# Editing an antibody Fv against a TfoX N-terminal domain protein

The target was a TfoX N-terminal domain-containing protein from a Candidatus Rokubacteria bacterium.

Target sequence: MPAGAGVKWPPAPAALVRRFALATGRLRGVEARKMFGYPAVFVNGNMIAGLVRDRMAIRLAAGDRERFLVLPGATPFIAMKGRVMKQWAVVPPAMLKSPAQLGRWLTRALAHGRSLAPKPVRRSRAK

Starting Fv, numbered sequentially along each chain: VH: QVQLVQSGGGVVQPGRSLKLSCLASGYSITDSFMNWVKQRPGRGLEWIGRIGSETDFTHYNQDFKDRFTISRDKSKNTLYLQMNSLRPEDTAVYYCARMDPNIFRDWGQGTLVTVSS VL: DIQMTQSPSTLSASVGDRVTITCKASENIYNGLSWYQQKPGKAPKLLIYGASSLHTGVPSRFSGSGSGTDFTLTISSLQPDDFATYYCGQNYSGKHTFGQGTKVEVK

Backbone model:
Amino acid sequence: MPAGAGVKWPPAPAALVRRFALATGRLRGVEARKMFGYPAVFVNGNMIAGLVRDRMAIRLAAGDRERFLVLPGATPFIAMKGRVMKQWAVVPPAMLKSPAQLGRWLTRALAHGRSLAPKPVRRSRAK
Amino acid sequence: QVQLVQSGGGVVQPGRSLKLSCLASGYSITDSFMNWVKQRPGRGLEWIGRIGSETDFTHYNQDFKDRFTISRDKSKNTLYLQMNSLRPEDTAVYYCARMDPNIFRDWGQGTLVTVSS
Amino acid sequence: DIQMTQSPSTLSASVGDRVTITCKASENIYNGLSWYQQKPGKAPKLLIYGASSLHTGVPSRFSGSGSGTDFTLTISSLQPDDFATYYCGQNYSGKHTFGQGTKVEVK
Repeated sequence: MPAGAGVKWPPAPAALVRRFALATGRLRGVEARKMFGYPAVFVNGNMIAGLVRDRMAIRLAAGDRERFLVLPGATPFIAMKGRVMKQWAVVPPAMLKSPAQLGRWLTRALAHGRSLAPKPVRRSRAK
Repeated sequence: QVQLVQSGGGVVQPGRSLKLSCLASGYSITDSFMNWVKQRPGRGLEWIGRIGSETDFTHYNQDFKDRFTISRDKSKNTLYLQMNSLRPEDTAVYYCARMDPNIFRDWGQGTLVTVSS
Repeated sequence: DIQMTQSPSTLSASVGDRVTITCKASENIYNGLSWYQQKPGKAPKLLIYGASSLHTGVPSRFSGSGSGTDFTLTISSLQPDDFATYYCGQNYSGKHTFGQGTKVEVK
């Protein structure tokens, strides 16, 4: 989820941050990170879900994504240059209030993330 | 420039079948969800269903699911509507429409289907 | 299913008039509403998407407003080319639905 370089993005609404943390906290084997100041979760170096401004985005296999986009309020994720991001969709507002439904789709996102080639992660170690 | 050119309409008897075509140009039909929309005389627009972009996943309005099938031929850049067991109430103009990304931005010219004894 | 109700069904107007057409959704659709223009024997043509965004090439006398359940299409000064039927349609649900139409005709 890229954001424009040198642009300060507003913080995500606190309620959205809490809902994201609760839903993704149920996932096993994920790594929480920040991407341009927004919460995101990864598996094997691949992002599977994250927040951007006031929205939650989820990464899904093509078939799951097309089924997801049938749901009321689900939309394709559009990058800053107007490009539709393959594999990504915006979680509908109503689903953010449905922990069971959101959890089922996050389980699908985790399975997709695990099927992708791992991305190497290099980290500085400091005390 | 996006264009959607439709064909395959006509007059048919009740109980018969008809297959409508929608030829797209200016883009690949695998880049957008493609849809069919029905308009009966004196009535509004009614969404029939769509086919996916990266896969052939289809989603239908329940009123049409039993008798109508949406398909495509990627090599011909063509969308199809197979209509079976046609009834007089299926008499309508049928439009194909491109979603970009989730809005009906481009429409075909419409194909008239008349179901009459 | 999300029902879309337009008002009025028919509207008589003169060139130069300000025309207002309303569309009401049976449940919250946020800004997931589009407006279309259709002339006899022609396909619908997109005017406005996202409740208020003007589609490319559409004259600036067209505007859309509203969110949630109540939406309005306004033509600020009606032109001869604007006599047509107008439809709202919701893009919030994957089962897309449309209003019944508003015919704008010569007074």

Every structure and binding outcome here was predicted by computation, and none was measured.

## 1. VH S53A and VL H96Y

VH S53, in CDR-H2, hydrogen-bonded to target E66 through both backbone and side chain. VL H96, in CDR-L3, had no consistent target contact. The predicted call on the pair was enhanced binding, and this mutant became the incumbent.

VH A53 kept the backbone bond, so the serine hydroxyl seemed dispensable. VL Y96 made no lasting contact either. The contacts did not explain the gain, and neither edit could be credited alone.

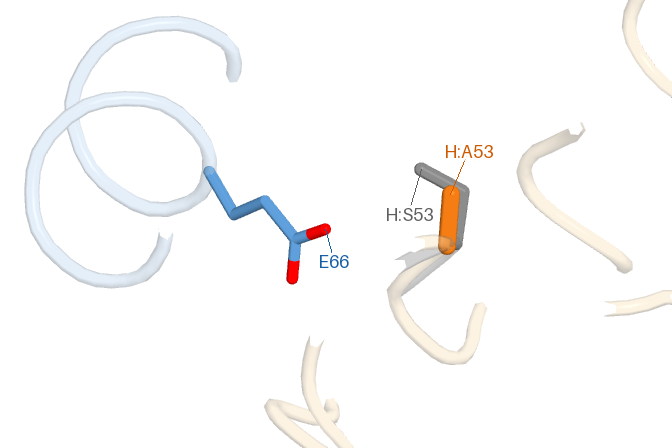
VH S53A beside target E66, with the old side chain gray, the new one orange and the target blue. Each close-up shows one of several predicted models, with close polar atoms joined by dashes; a bond that most other predictions lack is treated as absent in the text.

## 2. VH M99E

VH M99, in CDR-H3, had no stable contact with the target. Once M99E was introduced, the Fv became a weaker binder in the prediction, and the incumbent stayed.

VH E99 did not engage the target either, although VH R50 now rested against target V70. Replacing a hydrophobic side chain with a charged one may have disturbed the loop's surroundings in this background.

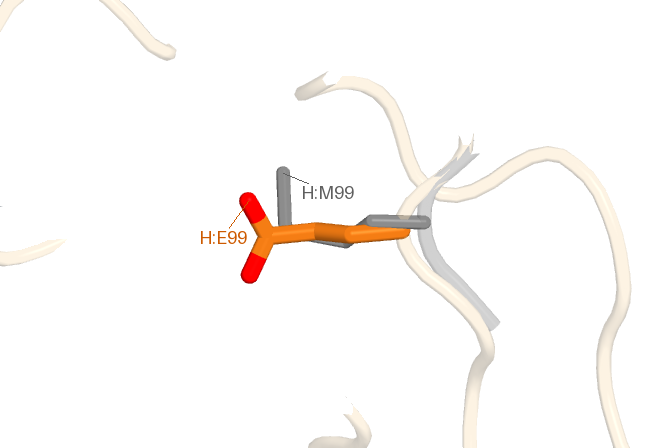
VH M99E, with no target residue near enough to draw.

## 3. VH F57Y

VH F57, in CDR-H2, lay against E66 and R67 on a target helix. With F57Y, the modelled Fv appeared to bind less tightly, so the edit was dropped.

VH Y57 kept the contact with target R67 but lost that with E66. The added hydroxyl probably shifted the ring, sacrificing packing without earning a hydrogen bond.

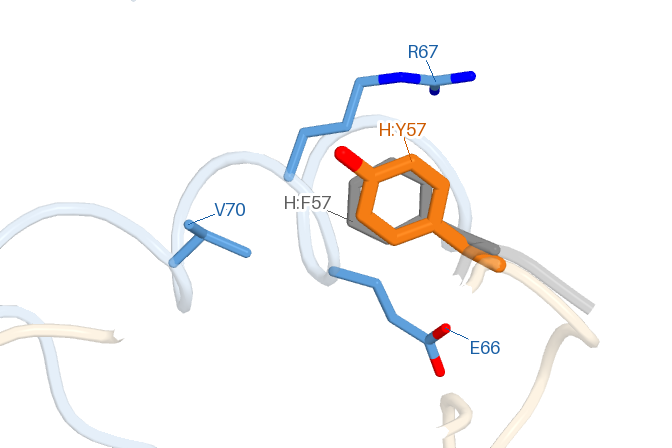
VH F57Y with target E66, R67 and V70.

## 4. VH G52K and VL S93G

VH G52, in CDR-H2, just brushed target E66, while VL S93, in CDR-L3, grazed target P72. When both edits went in, predicted affinity fell sharply, and the incumbent was kept.

The mutant could not be placed reliably on the target. Lysine might have complemented E66 in charge but may have lacked room, and glycine may have loosened CDR-L3. Either could have been responsible.

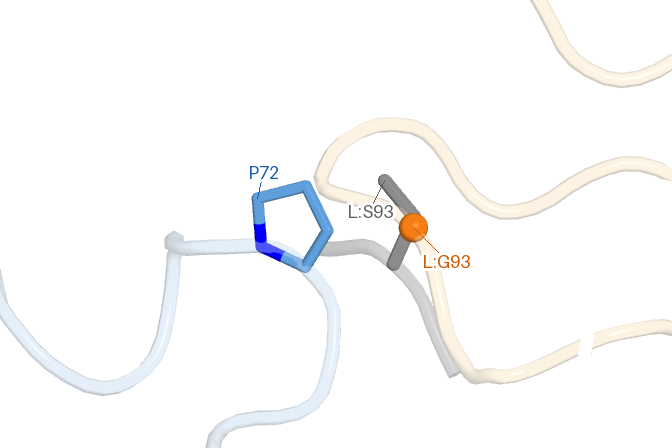
VL S93G near target P72, overlaid on the earlier design's pose.

## 5. VH G52P

This edit changed only VH G52, the glycine at the edge of target E66. In the prediction, the G52P mutant looked like a large step backward, and it was discarded.

No dependable binding mode emerged. Both proline and lysine add bulk and restrict the backbone relative to glycine, so this position plausibly needed smallness or flexibility to let the following residues reach target E66.

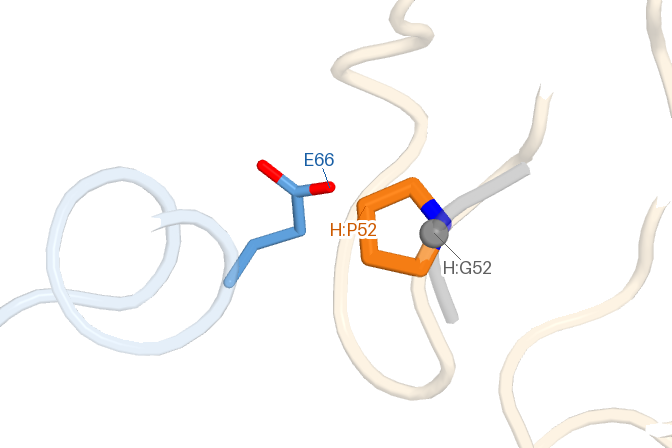
VH G52P beside target E66.

## 6. VH H59S and VL S93D

VH H59, in CDR-H2, rested on target V70, and VL S93 lightly touched target P72. Introducing H59S with S93D gave much looser predicted binding, leaving the incumbent in place.

The mutant's position on the target was uncertain. Serine may have left V70 uncovered, while aspartate brought charge toward a largely nonpolar target loop. Their effects could not be separated.

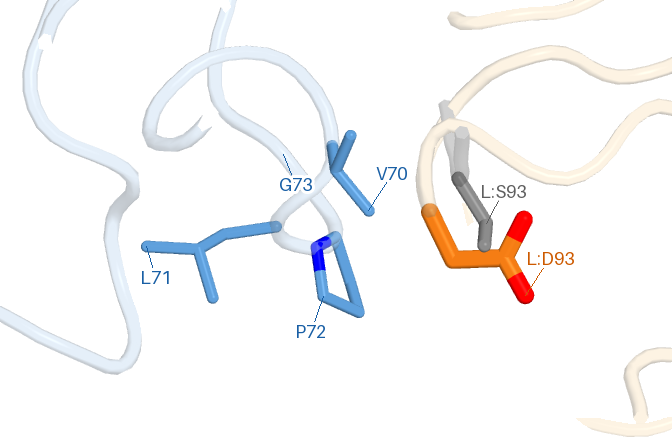
VL S93D laid onto the earlier design's pose, with target V70, L71, P72 and G73.

## 7. VL Y92F and VL G94D

In CDR-L3, VL Y92 lay against target P72 and G73 and shared a backbone-to-backbone hydrogen bond with G73. VL G94 made the same kind of bond with target V70. The predicted call for Y92F with G94D was greatly reduced binding, and neither edit was kept.

The modelling found no convincing complex. Phenylalanine removed only a hydroxyl, whereas aspartate added bulk and charge where the backbones met. That made G94D the likelier culprit, though this mutant alone could not establish it.

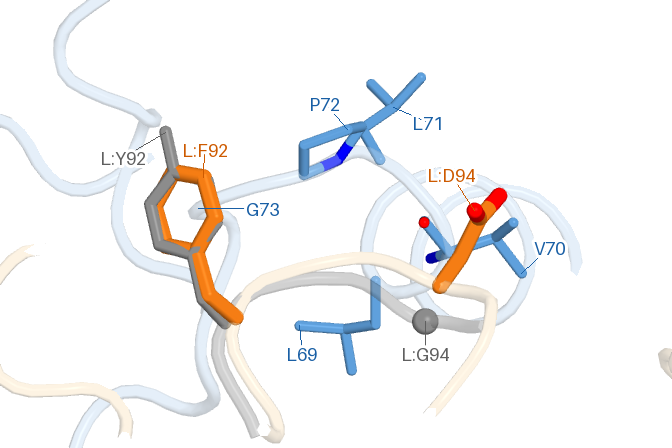
VL Y92F and G94D on the earlier design's pose, with target L69, V70, L71, P72 and G73.

## 8. VH D31Y

VH D31, in CDR-H1, made only glancing contact with target K86. Once D31Y was introduced, the Fv became a far weaker predicted binder, and the incumbent stood.

No trustworthy pose was found. Losing an acid near the lysine, or crowding the edge with a large ring, might have mattered, but so faint a contact did not readily explain so large a loss.

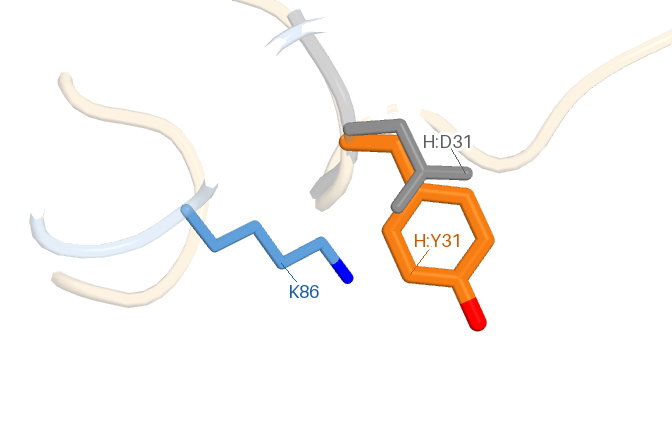
VH D31Y near target K86, superimposed on the earlier design's pose.

## 9. VL Y92F

Here the only edit was at VL Y92, which covered target P72 and G73 and bonded to the G73 backbone. With Y92F, the Fv appeared to bind about as tightly in the model, so the incumbent kept its tyrosine.

VL F92 preserved both the packing and the backbone bond. The hydroxyl therefore seemed unnecessary, which strengthened the case against VL G94D in the earlier pair.

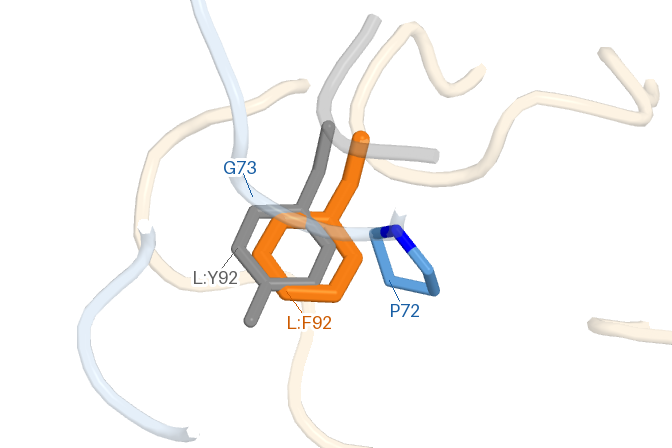
VL Y92F with target P72 and G73.

## 10. VH F33N

VH F33, in CDR-H1, sat against E66 and L69 of the target helix. When F33N was put in, computed affinity dropped steeply, and the edit was rejected.

The Fv no longer settled into a credible pose. A small polar amide probably could not replace the ring's broad contact with the leucine and the nonpolar stem of the glutamate.

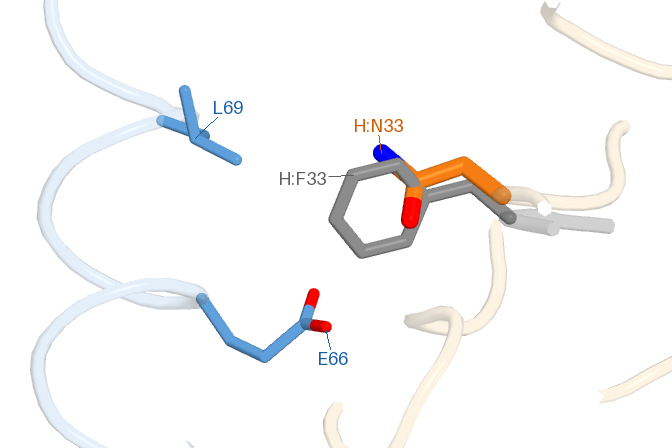
VH F33N with target E66 and L69.

## 11. VL G32R

VL G32, in CDR-L1, had no regular contact with the target. The G32R mutant looked like an improvement in predicted binding and became the new incumbent.

VL R32 reached far enough to brush G73, A74 and T75 in the target loop. Its length may have extended the interface slightly, although such light contacts offered only a tentative explanation.

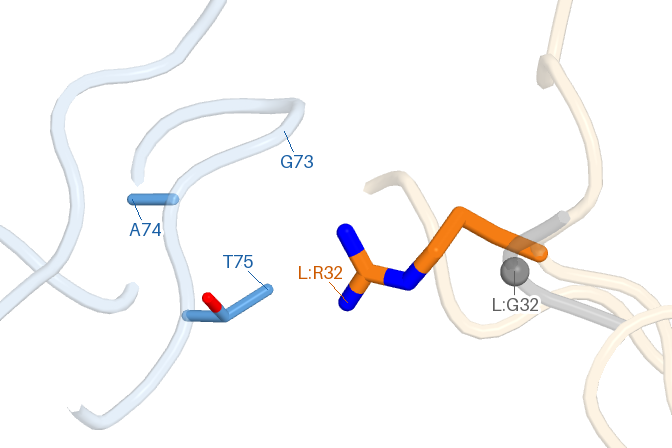
VL G32R with target G73, A74 and T75.

## 12. VH E54Y and VL R32S

VH E54, in CDR-H2, lay against target A62 and K86 and hydrogen-bonded through its backbone to target E66. VL R32 skimmed target G73, A74 and T75. Introducing E54Y with R32S led to far looser modelled binding, so the incumbent remained.

The binding mode became unclear. Tyrosine removed a negative charge near K86, and serine gave up the arginine's reach. Because earlier designs had docked with glycine at VL 32, E54Y seemed more suspect, but it was never tested alone.

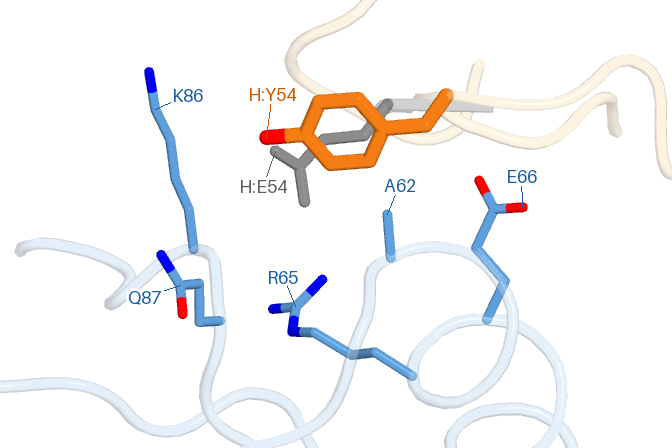
VH E54Y among target A62, R65, E66, K86 and Q87.

## 13. VH M99E and VH F104L

Neither VH M99 nor VH F104, both in CDR-H3, touched the target consistently. The predicted call on M99E with F104L was stronger binding, and both edits entered the incumbent.

The new side chains also made no steady target contact. Elsewhere, VH R50 gained packing on target V70, VH P101 lost contact with target V84, and VL G94 lost its backbone bond to target V70.

M99E alone had also brought VH R50 onto V70 yet lowered predicted binding, so that contact could not account for the gain. The smaller leucine may have helped accommodate the glutamate, but VL R32 had also arrived since then, and F104L was never isolated. An edit's value evidently depended on its context.

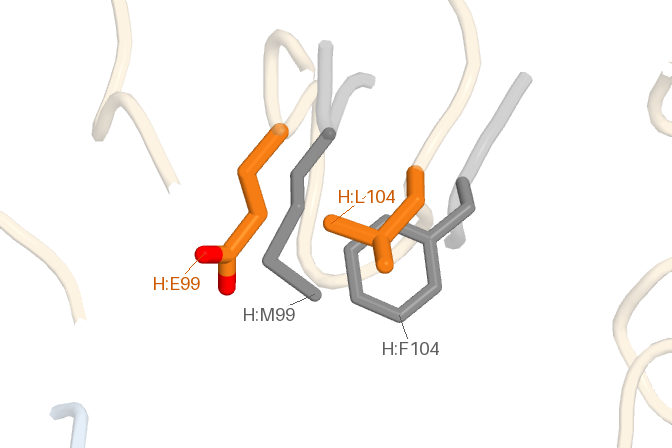
VH M99E and F104L, with no target residue within drawing range.

## 14. VH R50Y and VH T55F

In CDR-H2, VH R50 leaned on target V70. VH T55 nestled against target A62 and E66, hydrogen-bonding to E66 through backbone and side chain. Once R50Y and T55F were introduced, the Fv became a much weaker binder in the prediction, and the incumbent was retained.

No reliable complex was obtained. Phenylalanine could not supply the threonine's hydroxyl bond and may have crowded the helix, while tyrosine may have fitted poorly at V70. Blame could not be assigned to either alone.

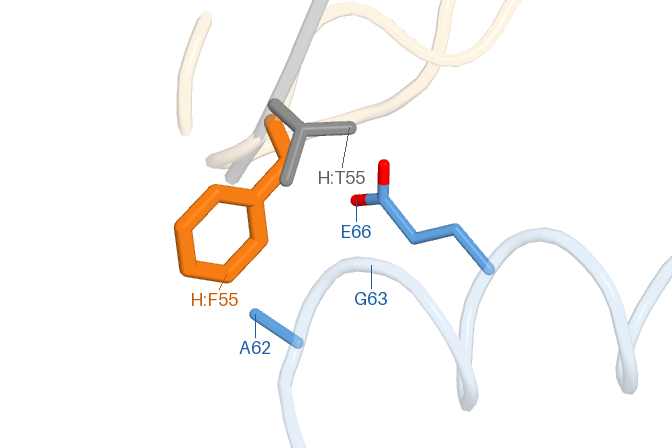
VH T55F placed on the earlier design's pose, with target A62, G63 and E66.

## 15. VL Y92Q

VL Y92 still packed against target P72 and G73 and bonded to the G73 backbone. With Y92Q, the Fv was predicted to bind less tightly, and the edit was not adopted.

VL Q92 kept the backbone bond but lost the packing. A close like-charge approach between VH E54 and target E66 also disappeared, evidently without compensating. Since phenylalanine had been tolerated, the aromatic ring was probably what counted, as such rings stack well on proline.

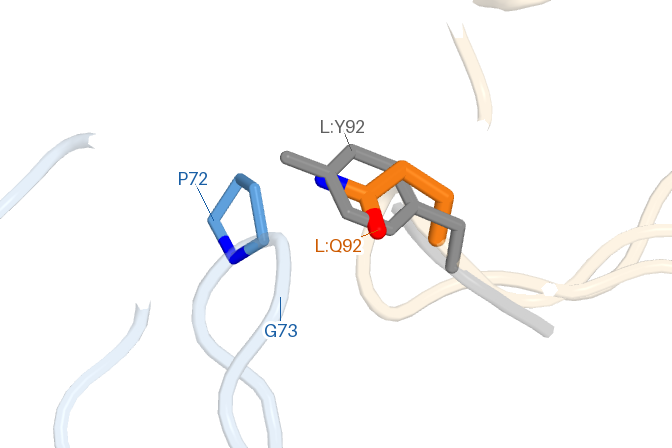
VL Y92Q beside target P72 and G73.

## What the predictions favored

The best design came from mutant 13 and carried VH S53A, M99E and F104L with VL G32R and H96Y. Its interface was modelled with confidence, and its predicted binding was far better than the starting Fv's.

Final sequence: VH: QVQLVQSGGGVVQPGRSLKLSCLASGYSITDSFMNWVKQRPGRGLEWIGRIGAETDFTHYNQDFKDRFTISRDKSKNTLYLQMNSLRPEDTAVYYCAREDPNILRDWGQGTLVTVSS VL: DIQMTQSPSTLSASVGDRVTITCKASENIYNRLSWYQQKPGKAPKLLIYGASSLHTGVPSRFSGSGSGTDFTLTISSLQPDDFATYYCGQNYSGKYTFGQGTKVEVK

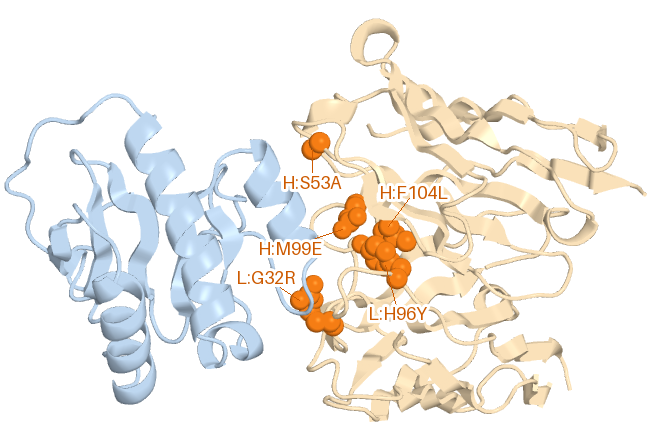
The whole final complex, with the target pale blue, the Fv pale orange and side chains that differ from the start as orange spheres.

The predictions favored gripping the target helix around A62, E66, R67 and V70, together with the following loop at P72 and G73. Target E66 was the hub, receiving backbone hydrogen bonds from VH A53, E54 and T55 and a side-chain bond from T55. Glycine suited VH 52, alanine sufficed at VH 53, and phenylalanine was preferred at VH 33 and 57. VH R50 and H59 covered target V70, though their replacements were tested only in pairs. On the target loop, the models favored an aromatic ring at VL 92 and arginine over glycine at VL 32.

The predictions argued against proline at VH 52, tyrosine at VH 31 or 57, and small or flexible polar replacements for the rings at VH 33 and VL 92. Paired edits also cast doubt on bulky residues at VH 52, 54 and 55 and on aspartate at VL 93 or 94. Overall, they favored preserving the central contacts while varying residues at their edge or behind them.